The target is an HTH luxR-type domain-containing protein from Actinomycetes.

Target sequence: MCVSASAGAGVRVPVPAGAVPASVGGLTAREREVLAALAEGASNAGIAAQLVVSERTVDAHLRAIFVKLGLTPGGDTNRRVRAARIWLEHARQRR

Starting antibody Fv, numbered sequentially along each chain: VH: QVQLVQSGAEVKKPGASVKVSCKASGYTFTDHYMHWVRQAPGQGLEWMGWIRPDSGNTNYAQKFQGRVTMTRDTSISTAYMELSRLRSDDTAVYYCARDGPYYYGGSDETKIYWGQGTLVTVSS VL: DIQMTQSPSSLSASVGDRVTITCRASQSVSSYLNWYQQKPGKAPKLLIYAASSLQSGVPSRFSGSGSGTDFTLTISSLQPEDFATYYCQQDVDDPLTFGQGTKVEIK

Predicted starting complex, target first:
Amino acid sequence: MCVSASAGAGVRVPVPAGAVPASVGGLTAREREVLAALAEGASNAGIAAQLVVSERTVDAHLRAIFVKLGLTPGGDTNRRVRAARIWLEHARQRR
Amino acid sequence: QVQLVQSGAEVKKPGASVKVSCKASGYTFTDHYMHWVRQAPGQGLEWMGWIRPDSGNTNYAQKFQGRVTMTRDTSISTAYMELSRLRSDDTAVYYCARDGPYYYGGSDETKIYWGQGTLVTVSS
Amino acid sequence: DIQMTQSPSSLSASVGDRVTITCRASQSVSSYLNWYQQKPGKAPKLLIYAASSLQSGVPSRFSGSGSGTDFTLTISSLQPEDFATYYCQQDVDDPLTFGQGTKVEIK
């Protein structure tokens, strides 16, 4: 978990342009836990072990997270990577 | 075309076991969860559990824990559900159902496909 | 375990009617809610996933709404082929659970 940007510490930065500013705010507590673990690089099996749930449950949470973040299925984009970026940007802005 | 073809109807006595097969085609068998769901005559749908065909890992509904065993043979793309110590209230149609893939990190096929069902009748 | 309760258990309707079926979860399932149609002797068919997303090949007269604990399936203009039993199913946590079903019959 590295701070990569020199963005002004202590300065409030607008929510990143992702079409849905309340996207992260619309996640349940469990979904936030899943997304945070995903953003730290955990595999789905690792997330399942960490949260003491089945891997299928992790997959279900990821599906809902992608919908709530406006990340459409298909194409040549990796929704997992995009979701992690949204979370990390959100965490940076709360500093 | 995704197809799930199940084994034929069975008649069993109380105390016996039944093993239902589900042969998959039209997709990569080892990339998707396979569920088993049953339906007693005139009743609703009841989830029994799932298997991951890649690893063989399973998760069973508590009601069936100790009586159900879900297995697969990846060489013939076939899933199996075995239910032991049968009772008359186990009479039902048993379905296999393919779920989405294990990871939702990219392009995901979300369609759920069902087998045709296998009637298991348990009677004295 | 998350219990799913459908209302009504059955209804009678005529071709052309607007039909509304509700589903209530015992705890939040977020948007992890599927709707199935089942005709006698057939396997269930997925109509709606993620509460409101229409499965490909499903007619646009079907729609789903809701999030959290309260969900609705609507058929805007009932057709002869829509007389069936409908099930909601939560897709958030094991054990996966279904509503008890709603039978839609010809009036």

All structures and effects on binding here are computed from a model's assessment of the interface, not measured.

## Mutant 1: neighbouring tyrosines in CDR-H3

Heavy-chain Tyr103Phe/Tyr104Glu is predicted to improve binding. Originally, heavy-chain Tyr104 lies against the target's Arg63 and Phe66, while Tyr103 only grazes the surface. Now the roles switch: Phe103 settles against target Asp59, Leu62, Arg63 and Phe66, with backbone hydrogen bonds to Asn44 and Asp59, and Glu104 is peripheral.

Seating a nonpolar ring on this partly hydrophobic helical patch plausibly outweighs the losses, namely light-chain Tyr32's packing against target Glu31 and light-chain Asp91's salt bridge to target Arg63. Both swaps enter the running best.

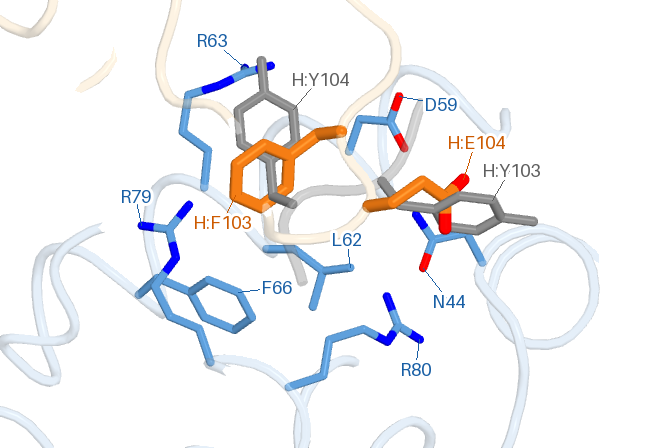
Heavy-chain Tyr103Phe/Tyr104Glu, with old side chains in gray, new ones in orange, and target residues including Asp59, Leu62, Arg63 and Phe66 in blue. Dashes in these pictures mark polar contacts in a single prediction; the text goes by what most predictions agree on, which may be fewer bonds.

## Mutant 2: a serine in CDR-L1

With light-chain Ser30Gly, predicted binding is essentially unchanged. The serine hydrogen-bonds to target Glu31 and Lys68, whereas glycine makes no lasting contact. Those bonds seem to be worth little, perhaps because water can replace them. The running best keeps serine.

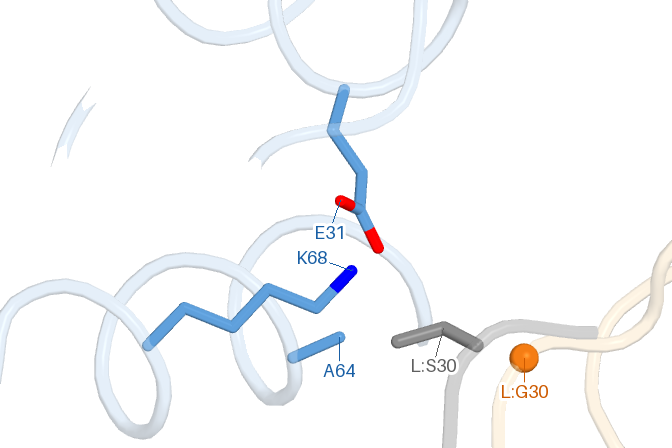
Light-chain Ser30Gly beside target Glu31, Ala64 and Lys68.

## Mutant 3: an acid and an indole in CDR-H3

Heavy-chain Phe103Glu/Ser107Trp is expected to reduce affinity. Trp107 reaches target Val67, Thr72, Pro73 and Arg79, far more than serine did, but Glu103 gives up the phenylalanine's packing and backbone hydrogen bonds. The pose shifts, and heavy-chain Asp108 loses its salt bridge to target Arg79. The tryptophan's added surface apparently cannot make up for these losses, and neither swap is kept.

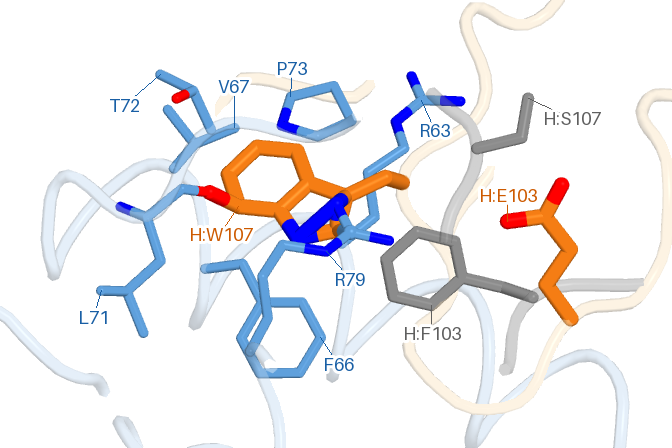
Heavy-chain Phe103Glu/Ser107Trp with target Arg63, Phe66, Val67, Thr72, Pro73 and Arg79.

## Mutant 4: charges in both third loops

Heavy-chain Phe103Lys with light-chain Asp94Asn is predicted to be very harmful. In the running best, Phe103 covers the target patch around Leu62, and Asp94 hydrogen-bonds to target Ser54 and, through backbone, Thr57. The mutant cannot be placed reliably, so its contacts are unknown. Both swaps make the antibody more positive, which may sit badly with this arginine-rich site.

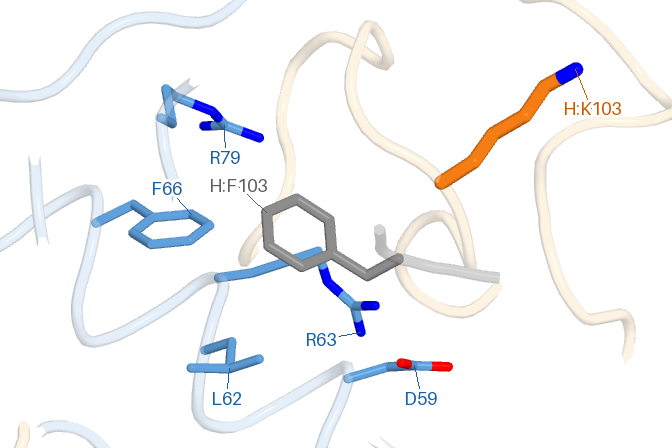
Heavy-chain Phe103Lys, shown with target Asp59, Leu62, Arg63, Phe66 and Arg79.

## Mutant 5: asparagines in CDR-H1 and CDR-H3

Predicted binding is sharply reduced by heavy-chain Tyr33Asn/Ser107Asn. Tyr33 rests against target Arg56 and Asp59 and hydrogen-bonds to Asp59 and the backbone of Arg56, while Ser107 only brushes target Arg79. No dependable complex emerges for the mutant. Asparagine is probably too short to do the tyrosine's combined job of packing and bonding, although the two swaps are not separated.

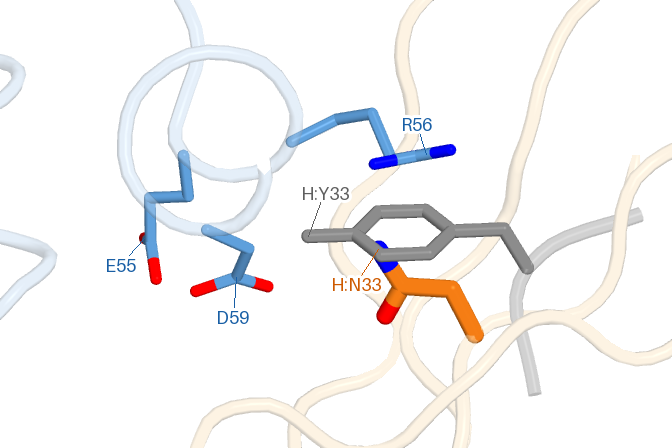
Heavy-chain Tyr33Asn with target Glu55, Arg56 and Asp59.

## Mutant 6: the CDR-H2 tryptophan

Heavy-chain Trp50Asp is predicted to impair binding. The indole lies against target Arg56, whereas the short aspartate hardly reaches it, and heavy-chain Tyr33 loses its hydrogen bond to that arginine's backbone. An acid near an arginine sounds attractive, but no salt bridge forms. This position seems to need a broad surface for the arginine to lean on.

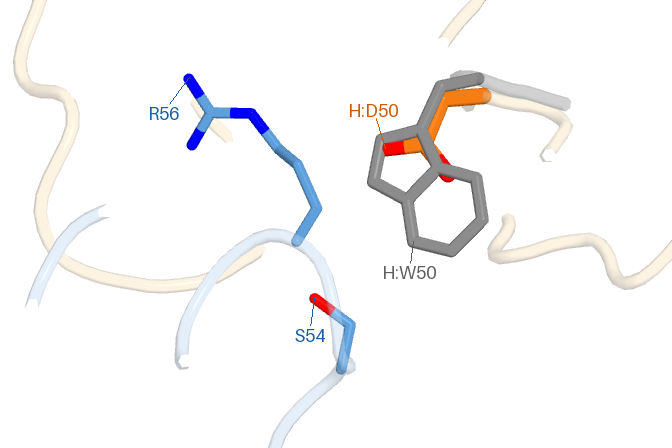
Heavy-chain Trp50Asp near target Ser54 and Arg56.

## Mutant 7: a hydroxyl in CDR-L1

Light-chain Tyr32Phe is predicted to be harmless, with no clear gain. In the running best the tyrosine packs against target Arg63 and Ala64, and phenylalanine finds a similar seat on Ala60 and Ala64. The ring appears sufficient against this stretch of helix. Tyrosine stays in the running best.

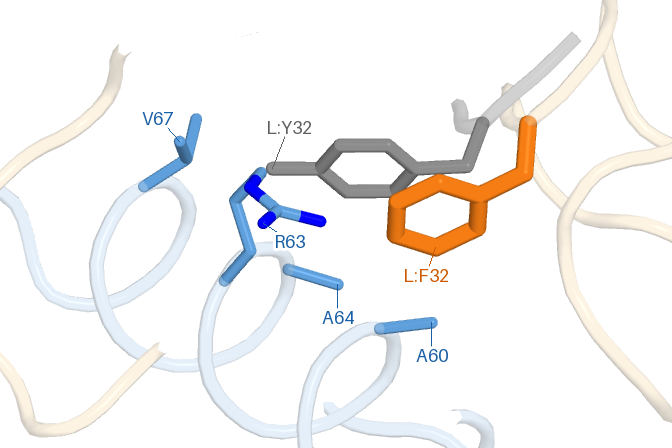
Light-chain Tyr32Phe alongside target Ala60, Arg63, Ala64 and Val67.

## Mutant 8: the CDR-H3 glycine pair

Heavy-chain Gly105Ser/Gly106Arg leaves predicted binding about the same and is not carried forward. Gly105's backbone hydrogen bond to target Arg79 disappears, and neither new residue holds a contact.

As the pose shifts, other interactions are traded. Among them, heavy-chain Trp50 gains packing on target Glu55 and heavy-chain Tyr102 a backbone hydrogen bond to target Arg63, while heavy-chain Tyr33 and Phe103 lose hydrogen bonds to target Arg56 and Asn44, respectively. Gains and losses may roughly cancel.

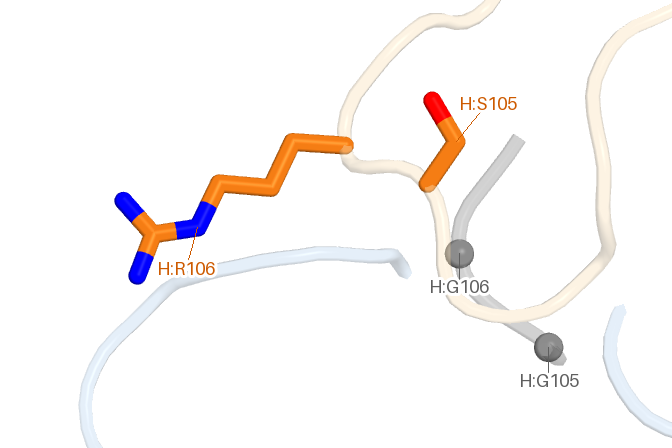
Heavy-chain Gly105Ser/Gly106Arg, with the old binder superposed on the new pose and no target residue near enough to draw.

## Mutant 9: aspartates in CDR-H3 and CDR-L3

Combining heavy-chain Asp99Trp with light-chain Asp94Asn is expected to reduce affinity greatly. Asp99 forms a salt bridge with target Arg56, and Asp94 bonds to the nearby target Ser54 and Thr57. The mutant's placement is too uncertain to read. Tryptophan removes a countercharge and could crowd the arginine, but the light-chain swap may share the blame.

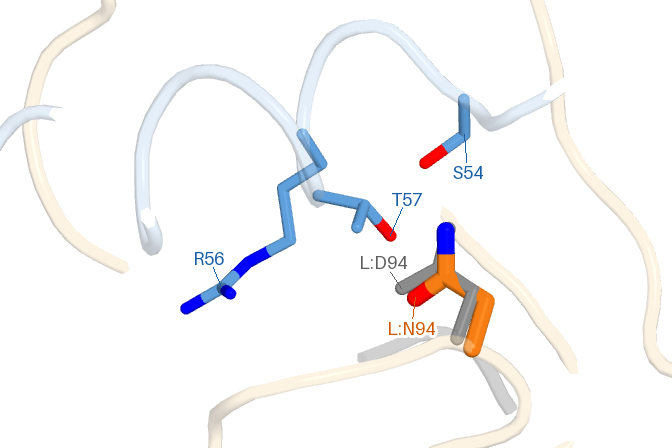
Light-chain Asp94Asn, overlaid on the earlier design's pose, with target Ser54, Arg56 and Thr57.

## Mutant 10: neutral residues in CDR-H2 and CDR-L3

Heavy-chain Arg52Gln with light-chain Asp93Ser is predicted to impair binding severely. Beforehand, Arg52 makes a salt bridge to target Glu55 and Asp93 a hydrogen bond to target Thr57. Afterwards there is no trustworthy arrangement to inspect. Glutamine cannot supply the positive charge for Glu55, which is a reasonable, though unisolated, explanation.

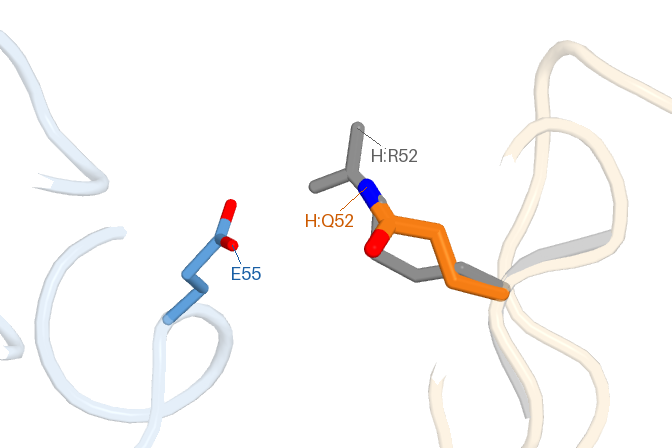
Heavy-chain Arg52Gln, overlaid on the earlier design's pose, with target Glu55.

## Mutant 11: two light-chain loops

Light-chain Ser30Phe/Asp91Ser is predicted to be harmful. Phe30 exchanges serine's hydrogen bonds for packing on target Ala64 and Val67, and heavy-chain Arg52 gains packing on target Glu55. In CDR-L3, however, Ser91 offers target Arg56 only a backbone hydrogen bond where aspartate made a salt bridge. Since Ser30's bonds were dispensable in mutant 2, the lost charge is the likelier cause, though the phenylalanine's bulk could also matter.

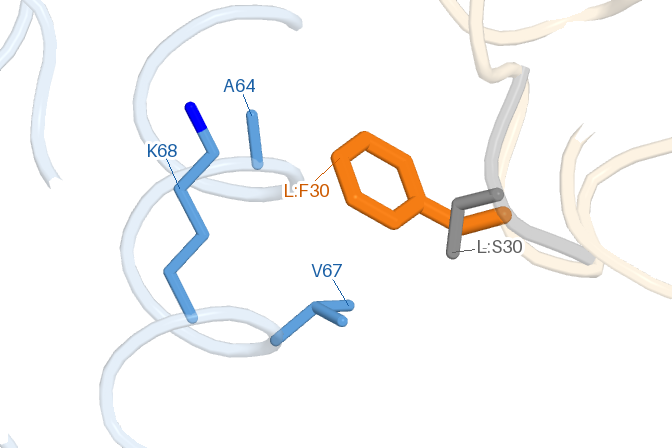
Light-chain Ser30Phe with target Ala64, Val67 and Lys68, the old binder superposed on the new pose.

## Mutant 12: a hydroxyl and an amide in CDR-H3

With heavy-chain Phe103Tyr/Asp108Asn, predicted binding is reduced. Tyr103 still meets target Leu62 and Phe66, but lacks the packing on Asp59 and Arg63 and the backbone hydrogen bonds. Asn108 stays against target Pro73 without the salt bridge to Arg79. Both swaps look conservative, yet each costs a specific interaction, and either could explain the result.

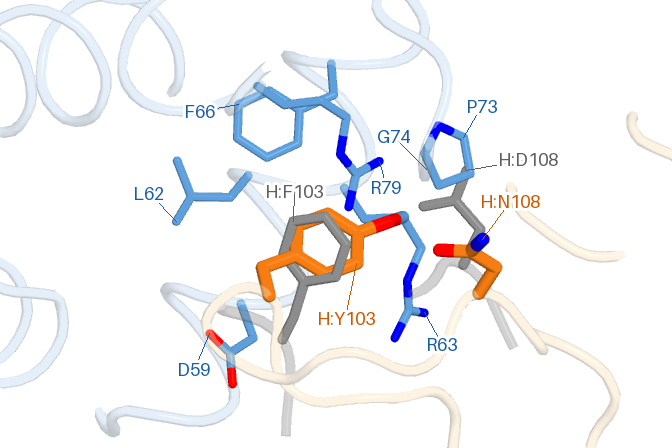
Heavy-chain Phe103Tyr/Asp108Asn with target Asp59, Leu62, Arg63, Phe66, Pro73 and Arg79.

## Mutant 13: larger side chains in both third loops

Heavy-chain Gly100Tyr with light-chain Asp93Glu is expected to enhance affinity. Gly100 has no persistent contact, whereas Tyr100 lies against target Arg63. Glu93 keeps its predecessor's charge but packs against target Thr57 instead of hydrogen-bonding to it. Aromatic rings pair well with arginine, so the tyrosine is an appealing explanation, but the gain belongs to the pair. Both join the running best.

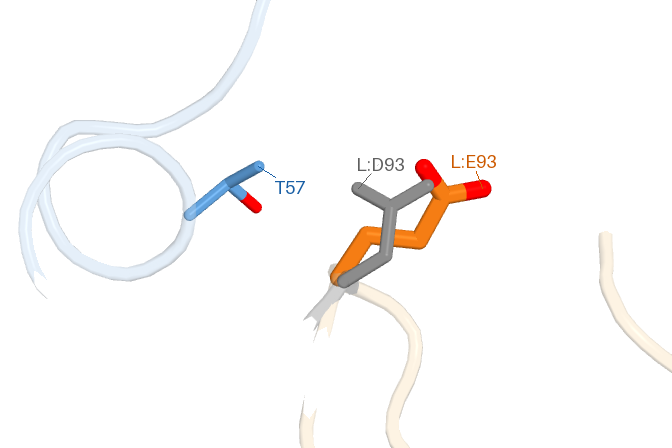
Light-chain Asp93Glu next to target Thr57.

## Mutant 14: two CDR-L3 aspartates

Predicted binding is greatly reduced by light-chain Asp91Ser/Asp94Gly. Ser91 retains a backbone hydrogen bond to target Arg56 but not the salt bridge, and Gly94 lets go of target Ser54 and Thr57. The pose moves, and light-chain Glu93 and Leu96 lose their packing on target Thr57 and Arg56, respectively. Together, the aspartates appear to hold this loop against the target.

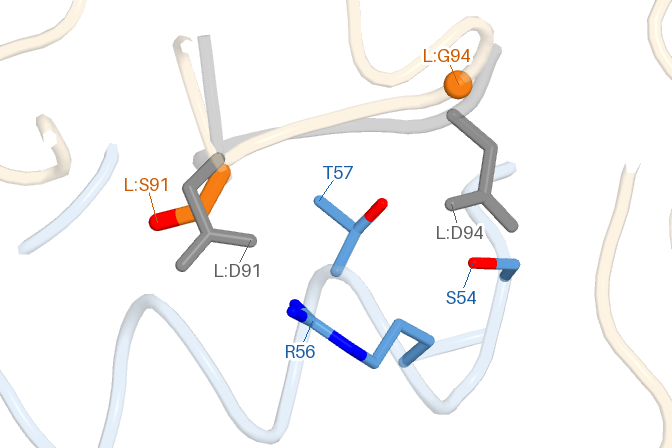
Light-chain Asp91Ser/Asp94Gly with target Ser54, Arg56 and Thr57.

## Mutant 15: a lysine and an asparagine

Heavy-chain Phe103Lys with light-chain Asp91Asn is predicted to impair binding. Lysine keeps none of the ring's contacts with target Asp59, Leu62, Arg63, Phe66 and Arg79, perhaps because the arginines repel it. Asn91 still hydrogen-bonds to target Arg56 but cannot balance its charge. New packing between heavy-chain Trp50 and target Glu55 evidently does not compensate.

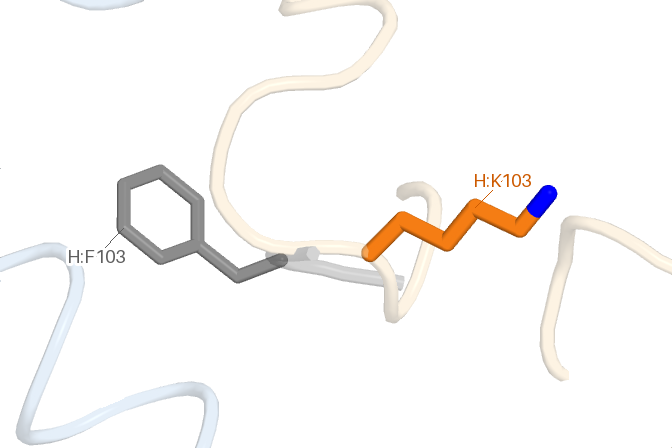
Heavy-chain Phe103Lys, with the old binder superposed on the new pose and no target residue within drawing range.

## Mutant 16: charged residues in CDR-H2 and CDR-H3

Heavy-chain Arg52Asn/Glu104Tyr is expected to reduce affinity sharply. Asn52 replaces the salt bridge to target Glu55 with a hydrogen bond, and heavy-chain Tyr33 and Trp50 also pick up that glutamate. Tyr104 packs against target Arg80, whereas Glu104 only skimmed target Asn44.

Meanwhile, backbone-mediated hydrogen bonds vanish between heavy-chain Tyr33, Pro101 and Phe103 and target Arg56, Arg63 and Asp59, respectively. This suggests a poorer fit along the helix.

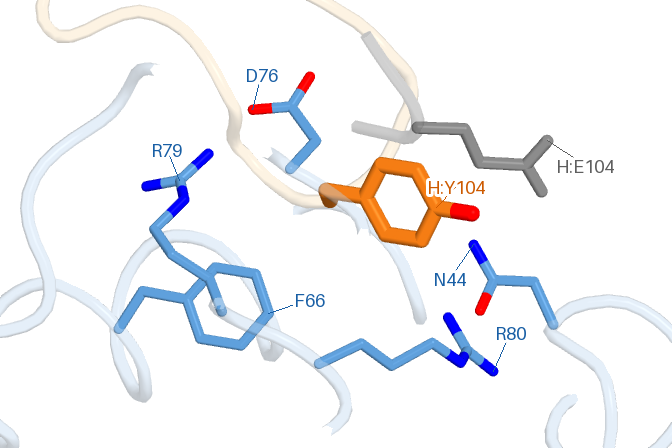
Heavy-chain Glu104Tyr with target Asn44, Phe66, Asp76, Arg79 and Arg80.

## Mutant 17: the CDR-H2 arginine alone

On its own, heavy-chain Arg52Asn is predicted to be harmful, though less so than the preceding pair. Again a hydrogen bond replaces the salt bridge to target Glu55, and heavy-chain Tyr33 and Trp50 gain contacts there. Heavy-chain Phe103 loses packing on target Leu62 and Arg63, as does light-chain Glu93 on target Thr57.

Neutral contacts seem a poor substitute for the charge pair. The comparison also implies that Glu104Tyr adds a penalty, at least alongside Asn52, although Glu104's scant contacts do not explain why.

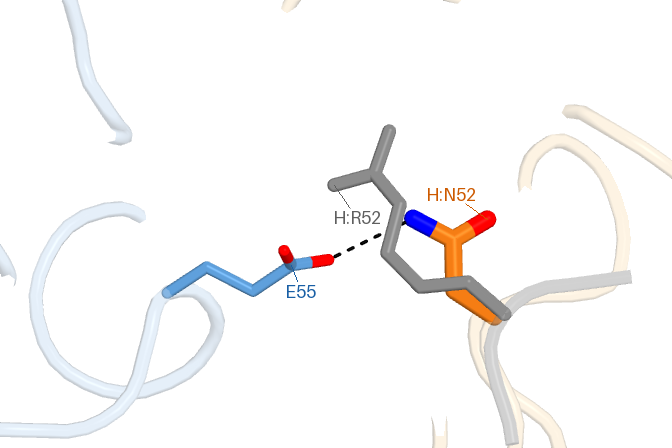
Heavy-chain Arg52Asn beside target Glu55.

## Mutant 18: the CDR-L3 leucine

Light-chain Leu96Phe is predicted to be helpful and is carried forward. Both side chains lie against target Arg56, but a flat aromatic face may suit its guanidinium group better. Nearby, light-chain Asp94 trades its backbone hydrogen bond to target Thr57 for a side-chain one. Light-chain Asp91 loses its backbone bond to target Arg56 while keeping the salt bridge, and light-chain Glu93 no longer packs against Thr57.

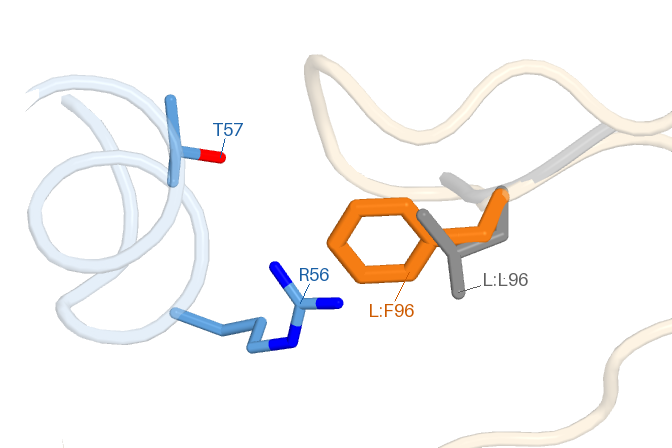
Light-chain Leu96Phe with target Arg56 and Thr57.

## The final design and what the target wants

The overall best carries heavy-chain Gly100Tyr/Tyr103Phe/Tyr104Glu and light-chain Asp93Glu/Leu96Phe. Its predicted binding is greatly improved over the start, and its interface is modelled with confidence.

Final sequence: VH: QVQLVQSGAEVKKPGASVKVSCKASGYTFTDHYMHWVRQAPGQGLEWMGWIRPDSGNTNYAQKFQGRVTMTRDTSISTAYMELSRLRSDDTAVYYCARDYPYFEGGSDETKIYWGQGTLVTVSS VL: DIQMTQSPSSLSASVGDRVTITCRASQSVSSYLNWYQQKPGKAPKLLIYAASSLQSGVPSRFSGSGSGTDFTLTISSLQPEDFATYYCQQDVEDPFTFGQGTKVEIK

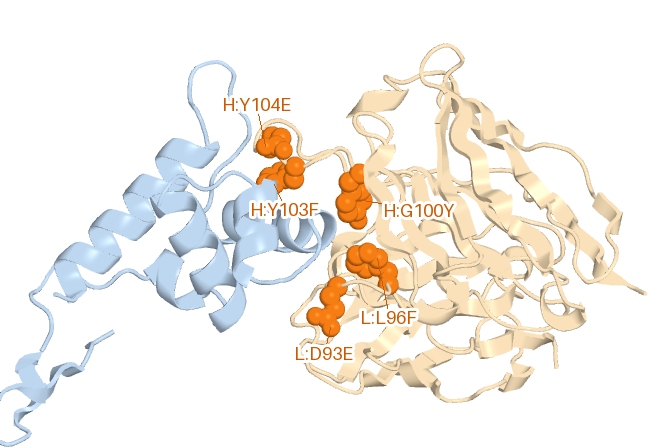
The whole final complex, with the target in pale blue, the binder in pale orange and side chains that differ from the start as orange spheres.

The predictions favor surrounding target Arg56 with both rings and acids. Heavy-chain Tyr33 and Trp50 and light-chain Phe96 supply the aromatic surfaces, while heavy-chain Asp99 and light-chain Asp91 supply the countercharge. Beside them, target Glu55 is best met by heavy-chain Arg52, and target Ser54 and Thr57 by the hydrogen bonds of light-chain Asp94.

Further along the helix, they favor phenylalanine at heavy-chain 103 against target Leu62, Arg63 and Phe66, with glutamate at heavy-chain 104. Heavy-chain Tyr100 covers target Arg63, and heavy-chain Asp108 pairs with target Arg79. Many of these preferences rest on paired swaps, so the firmest are those tested singly: heavy-chain Trp50 and Arg52 and light-chain Phe96.

The hydroxyls of light-chain Ser30 and Tyr32 appear optional, and heavy-chain Gly105 and Gly106 tolerate the swaps tried. The predictions argue against putting a charge at heavy-chain 103, replacing the rings around target Arg56 with short polar residues, and neutralizing the side chains that pair with target Glu55, Arg56 or Arg79, even when a hydrogen bond remains or new packing appears elsewhere.